# Side-chain swaps in a nanobody against a DUF1844 protein

The target is a DUF1844 domain-containing protein from the Bacteroidota/Chlorobiota group, possibly just one domain of it: MEKVNELFKSLVYSFHFQTMMNLGKIKNPVSDKIEKDLNAAEMSIDILEMLKTKTAGNLDESEVRFLDAVLTEVRMNYASEKSKPEEITDSGKEEEKNT

The starting nanobody is: QVQLVESGGGLVQAGASLRLSCAASGSYFKFMIRAAGWYRQAPGKQRELVAAIQLIPNITNYADSVKGRFTISRDRAKNMVYLQMNSLKPEDTAVYYCNFYMSEGIKLGLSWGQGTQVTVSS

A model of the two together, with the target as the first chain:
Amino acid sequence: MEKVNELFKSLVYSFHFQTMMNLGKIKNPVSDKIEKDLNAAEMSIDILEMLKTKTAGNLDESEVRFLDAVLTEVRMNYASEKSKPEEITDSGKEEEKNT
Amino acid sequence: QVQLVESGGGLVQAGASLRLSCAASGSYFKFMIRAAGWYRQAPGKQRELVAAIQLIPNITNYADSVKGRFTISRDRAKNMVYLQMNSLKPEDTAVYYCNFYMSEGIKLGLSWGQGTQVTVSS
Repeated sequence: MEKVNELFKSLVYSFHFQTMMNLGKIKNPVSDKIEKDLNAAEMSIDILEMLKTKTAGNLDESEVRFLDAVLTEVRMNYASEKSKPEEITDSGKEEEKNT
Repeated sequence: QVQLVESGGGLVQAGASLRLSCAASGSYFKFMIRAAGWYRQAPGKQRELVAAIQLIPNITNYADSVKGRFTISRDRAKNMVYLQMNSLKPEDTAVYYCNFYMSEGIKLGLSWGQGTQVTVSS
């Protein structure tokens, strides 16, 4: 038991939640709407990947499995959302970069 | 299965205060709440958002009709969410529901409570 382990899992859960909201997979509870923001989703995934790199060799087995499971899910959902038809405007070019 | 239980409803006079509480049963889910909301539904009306909180980052939102009177908050130690309702008006009469977005492993789920009646008499 350690508060540190609980804080780490809570941090990973928070980025998981933020990513799924930004991918449009869950309603944004503050706005009460489904809102997609693929740039924000990509940034949250990058942060999770950074956490994996910076914590390598310093996590217990359950923390490694959890972080890897979260990363697998958010990467899959990001790829799925990136492949969907989207508006093609000059303002929308950032979404193509995320593919 | 996670069950949410609202409490703290009742009959009060206009101008009074009430505090609603929402708790999740099951110890693991109590530590993994990501966001919560309070909704209300008056007879013949659609359910409407009253207040919501996202915990990390800590962001809150309120319906215009309750701003300045209601406050959503969380007790992290008890894994509970509250709605402090001040300066109650007859228009606040409704069944109040809470919901939680909760995590268990990679599973992220939305759960609803059964509702608690709030009645505000003039």

The site centres on a target helix carrying S10, Y13, S14 and F17. Beside it lie a loop running from I26 to D32 and another helix bearing A69 and V70. Residues are numbered sequentially along each chain, not by an antibody scheme, and swaps always refer to the binder. All structures and outcomes here come from computer prediction, and none was measured at the bench.

## The central helix and its neighbouring loop

Step 1 combines R34Q in CDR1 with I56F in CDR2, and is predicted to improve binding greatly. R34 hydrogen-bonds to target S14 and the backbone of S10. Glutamine gives up those bonds but stays against target Y13 and F17, while F56 covers target S14 as isoleucine did. Binder A52 also picks up target V30, and L108 picks up target H16. Removing a long, charged side chain may let the surfaces settle together, though the ring could matter as much. The pair becomes the current lead.

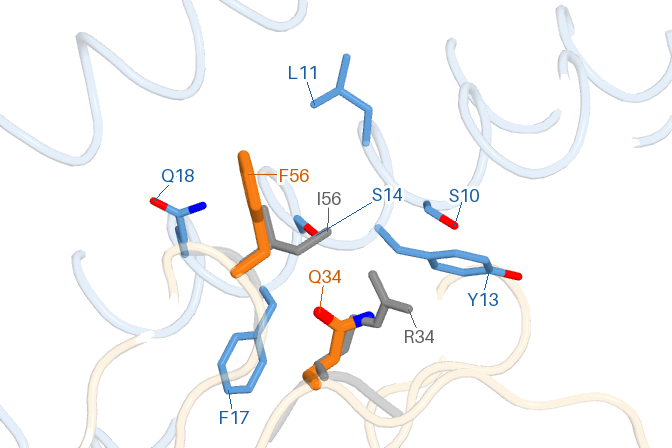
R34Q and I56F near target S10, Y13, S14 and F17, with old side chains gray, new ones orange and target residues blue. In every panel, a dashed line is a polar contact in that particular model; a bond that most other predictions lack is treated as absent in the text.

Step 2, K30G in CDR1 with S103Y in CDR3, is predicted to be harmless but no real help. Binder position 30 has no lasting contact either way. S103 touches only target Y13, whereas tyrosine also reaches H16 and F17, hydrogen-bonding to the former and to the latter's backbone. Binder F31 gains contacts too, but M32, I106 and L108 each lose one. The gains and losses may simply cancel, and the lead stays.

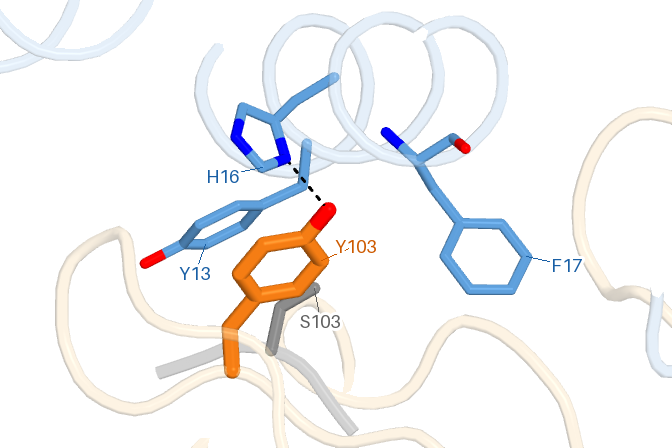
S103Y beside target Y13, H16 and F17.

M32T in CDR1 and N61L in CDR2 make up step 3, which is predicted to be very harmful. In the lead, M32 lies against target S10 and Y13, and N61 hydrogen-bonds to the backbone of target V30. Threonine has less reach than methionine, and leucine puts a greasy group where a polar one sat. The variant cannot be placed reliably on the target, so either explanation is a guess.

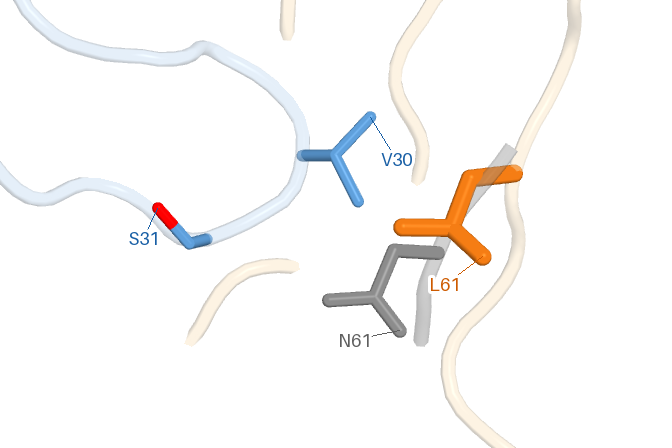
N61L next to target V30 and S31.

## CDR3 and the helical face

Step 4 pairs G105N with I106G, and binding is predicted to be severely impaired. N105 keeps the backbone hydrogen bond to target Y13. However, I106 fills a hydrophobic patch formed by target F66, A69 and V70, which glycine only grazes. Binder Y39, A52 and L108 lose contacts as well. Emptying that patch is a plausible cause, though the added side chain at 105 may contribute.

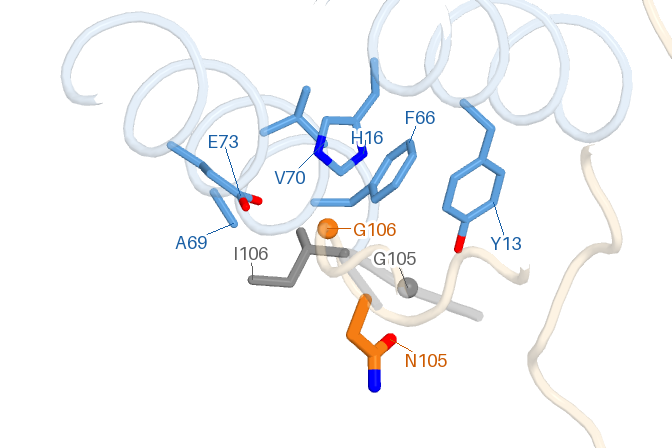
I106G and G105N near target Y13, F66, A69 and V70.

A52E, F56Y and G105D, in step 5, are also predicted to do great harm. No dependable binding arrangement emerges, leaving only the old contacts to reason from. Glutamate puts a charge where A52 meets hydrophobic target V30, tyrosine adds a hydroxyl to the ring over target S14, and aspartate adds bulk and charge where the binder backbone approaches target Y13.

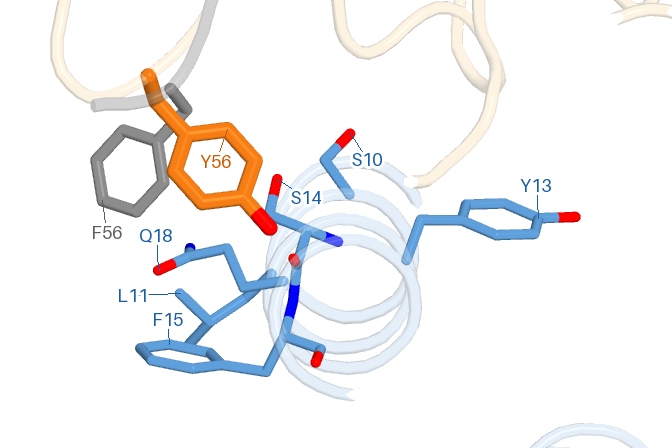
F56Y near target L11, S14, F15 and Q18, with the variant overlaid on the earlier design's pose.

For step 6, I59V in CDR2 with G105I, the prediction is a large impairment of binding. Again the complex is too uncertain to read. Valine trims a side chain that touches target V30, a modest change. Isoleucine introduces a branched group at the glycine that bonds to target Y13, which seems the more disruptive swap, although it is not tested alone.

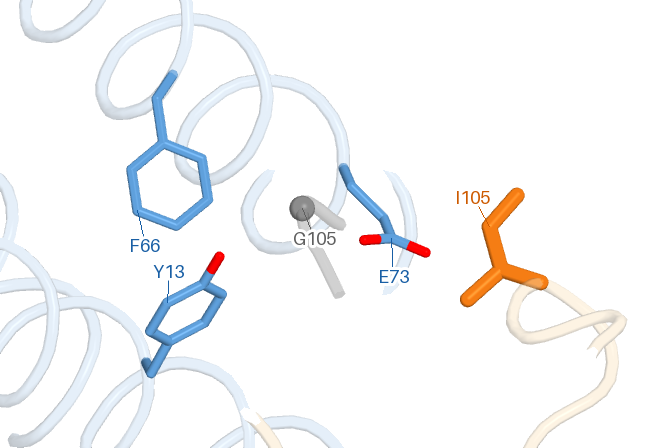
G105I near target Y13, F66 and E73, with the variant superimposed on the earlier design's pose.

Step 7 makes two CDR3 swaps, Y101I and G105E, and is predicted to be strongly harmful. The ring of Y101 bridges target F17 and P29, linking helix and loop, and isoleucine is shorter. Glutamate is another large replacement for the glycine facing target Y13. Without a trustworthy model of the bound variant, their effects cannot be separated.

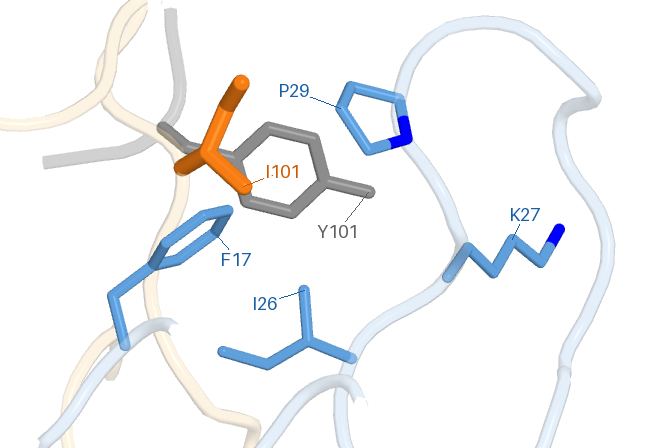
Y101I among target F17, I26, K27 and P29.

## Around target V30 and F17

Step 8 brings N58L and N61D in CDR2 together with G109R in CDR3, and is predicted to be helpful. Positions 58 and 109 make no persistent target contact before or after. D61 stays against target V30 but loses the hydrogen bond to its backbone, while the backbone of binder F56 gains one to target Q18. CDR2 may sit a little differently, but the contacts do not reveal which swap helps. All three enter the current lead.

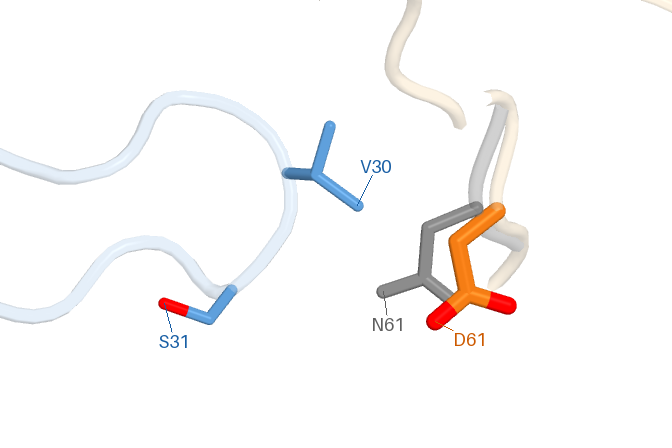
N61D alongside target V30 and S31.

With M32F, Y101I and S103Y, step 9 is predicted to impair binding. F32 touches target S10 and Y13 just as methionine does, and Y103 forms the same hydrogen bonds as in step 2. I101 keeps target F17 but no longer reaches P29. Binder Y39 also loses its hydrogen bond to target D32, and L49 its contact there, suggesting a looser hold on the loop. This variant still docks with Y101I, which casts more suspicion on G105E in step 7.

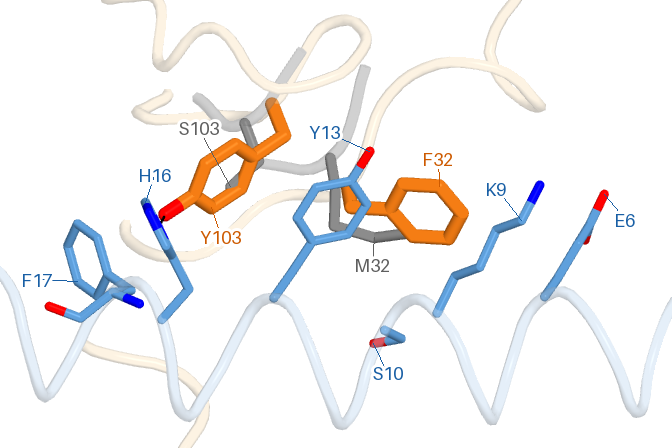
M32F and S103Y near target S10, Y13, H16 and F17.

Step 10 tries A35Y in CDR1, A52I and I106L, a combination predicted to be harmful. Y35 adds target V30 to alanine's contacts with F17 and P29, yet I52 only brushes V30 and binder I59 loses it. Binder Y39 now hydrogen-bonds to the backbone of target P29 instead of D32. L106 keeps target A69 and V70, trading F66 for H16. The larger residues at 35 and 52 may be pushing the target loop out of its former seat.

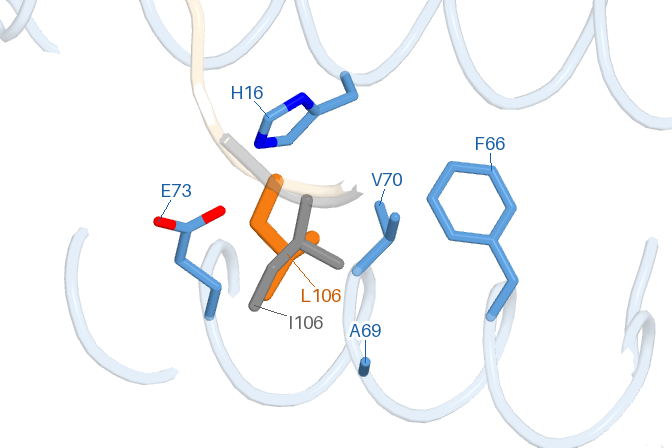
I106L beside target H16, F66, A69 and V70.

F56D plus the reversion D61N, step 11, is predicted to impair binding sharply. N61 recovers its hydrogen bond to the backbone of target V30. D56 makes a backbone hydrogen bond to target S14, but the ring's contact with S14 and the bond to Q18 are gone. Since earlier leads carry N61, replacing the aromatic ring with a small acid is the likelier cause of so large a drop.

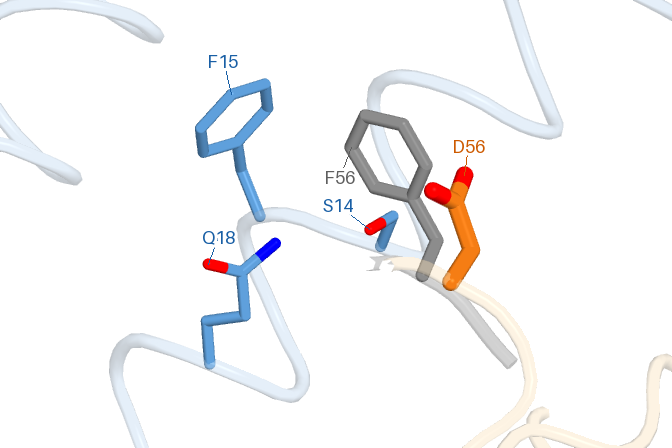
F56D near target S14, F15 and Q18.

## The surface around target Y13 and H16

Step 12 exchanges isomers in CDR3, I106L and L108I, and is predicted to improve binding. L106 holds target A69 and V70 while letting go of F66. I108 keeps leucine's contacts with target H16, F17 and M20 and adds I26. Binder Q34 also gains a hydrogen bond to the backbone of target Y13. Both positions remain hydrophobic, so a better match in shape is the natural inference. Both swaps join the current lead, and I106L's presence here suggests it was not the main problem in step 10.

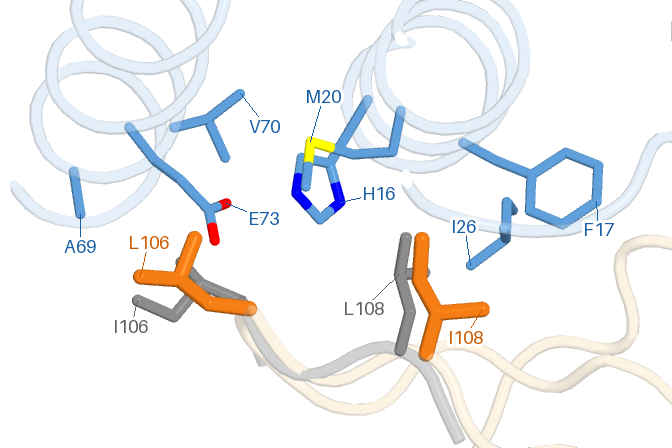
L108I and I106L near target H16, F17, M20, I26, A69 and V70.

A large predicted loss of binding follows M32H, S103W and G105V in step 13. H32 trades target S10 for a hydrogen bond to E6. W103 spreads over target Y13, H16 and F17 and bonds to the Y13 backbone, and V105 keeps its own backbone bond. Meanwhile binder Q34 loses its bond to target Y13, and I108 loses target H16 and M20. The extra bulk in CDR3 may displace these neighbours.

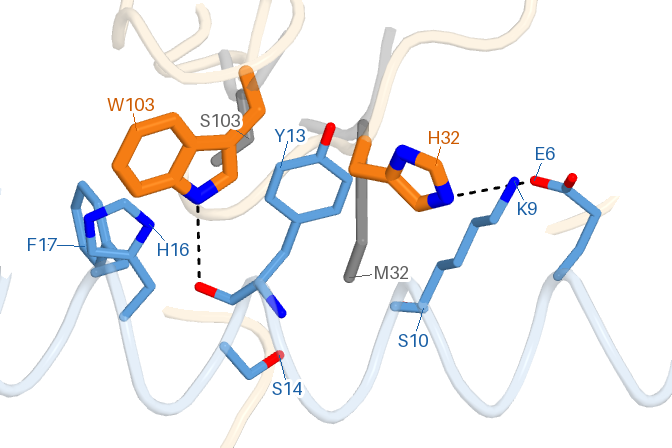
M32H and S103W near target E6, Y13, H16 and F17.

Step 14, with P57V in CDR2 plus S103R and I108T, is predicted to be highly harmful. The variant finds no convincing position on the target. P57 hardly contacts target Q18, though proline may help shape CDR2. Arginine brings length and charge next to target Y13, and threonine makes position 108 smaller and more polar where it meets target F17, M20 and I26. Any of these could be responsible.

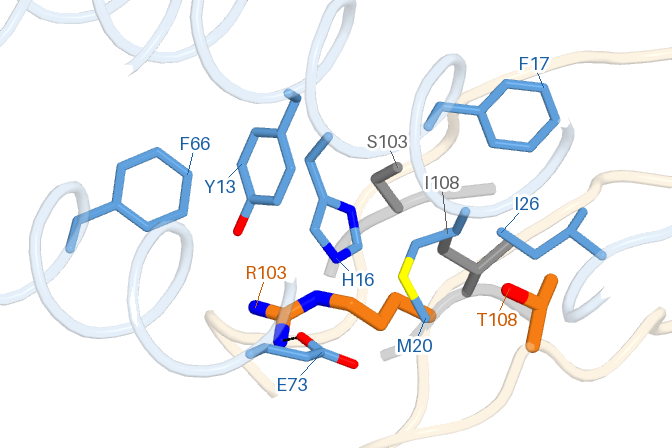
I108T and S103R near target Y13, H16, F17, M20 and I26.

In step 15, A35G, F56L and D61E are predicted to impair binding badly. Glycine loses alanine's contact with target P29, and the longer E61 no longer holds target V30. In this lead F56 lies across target L11, S14 and F15, but leucine retains only the backbone bond to Q18. All three positions shed contacts, so the damage may be cumulative.

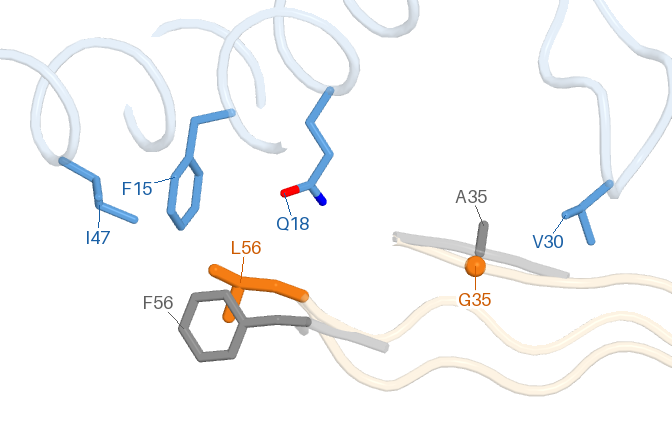
F56L and A35G near target F15, Q18 and V30, with the old binder overlaid on the new pose.

Step 16 combines Q34L with S103F and is predicted to be very harmful. L34 touches target Y13 and F17 but cannot make glutamine's side-chain hydrogen bond to the Y13 backbone. F103 reaches target H16, while binder I108 loses that contact. An unpartnered backbone group and crowding near H16 could both contribute, although the contact changes look modest for such a large drop.

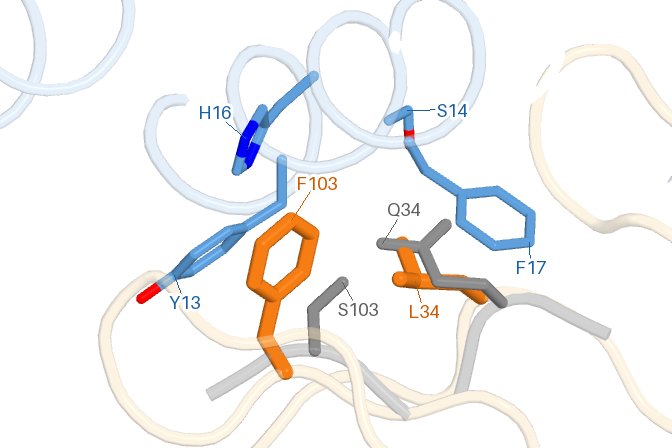
Q34L and S103F around target Y13, S14, H16 and F17.

## The whole interface

The best design comes from step 12 and carries R34Q, I56F, N58L, N61D, I106L, L108I and G109R. Its interface is modelled with confidence, and it is predicted to bind far better than the start: QVQLVESGGGLVQAGASLRLSCAASGSYFKFMIQAAGWYRQAPGKQRELVAAIQLFPLITDYADSVKGRFTISRDRAKNMVYLQMNSLKPEDTAVYYCNFYMSEGLKIRLSWGQGTQVTVSS

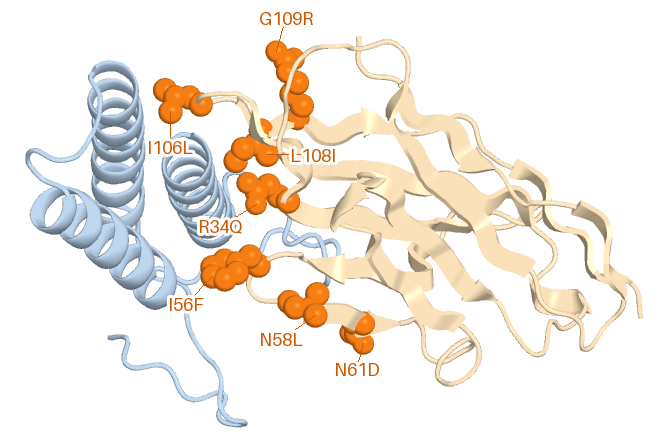
The final complex, with the target pale blue, the binder pale orange and side chains that differ from the start as orange spheres.

Since every step changes several residues, the preferences of individual positions are inferences. Along the target's central helix, the predictions favor phenylalanine at binder 56 over L11, S14 and F15, a neutral glutamine at 34 that can bond to the Y13 backbone, and methionine at 32 against S10 and Y13.

In CDR3, they favor hydrophobic side chains at 106 and 108: leucine against target A69 and V70, and isoleucine against target H16, F17, M20 and I26. Glycine looks safest at 105, where every variant with a replacement fares far worse. Serine suffices at 103, where larger residues can add contacts but never appear in an improved design.

At the target loop, they favor binder Y101 bridging target F17 and P29, alanines at 35 and 52, I59 and D61 against target V30, and Y39 bonding to target D32. The things to avoid are crowding that loop, adding a side chain at 105, and shrinking or adding polarity to the hydrophobic residues at 56, 106 and 108.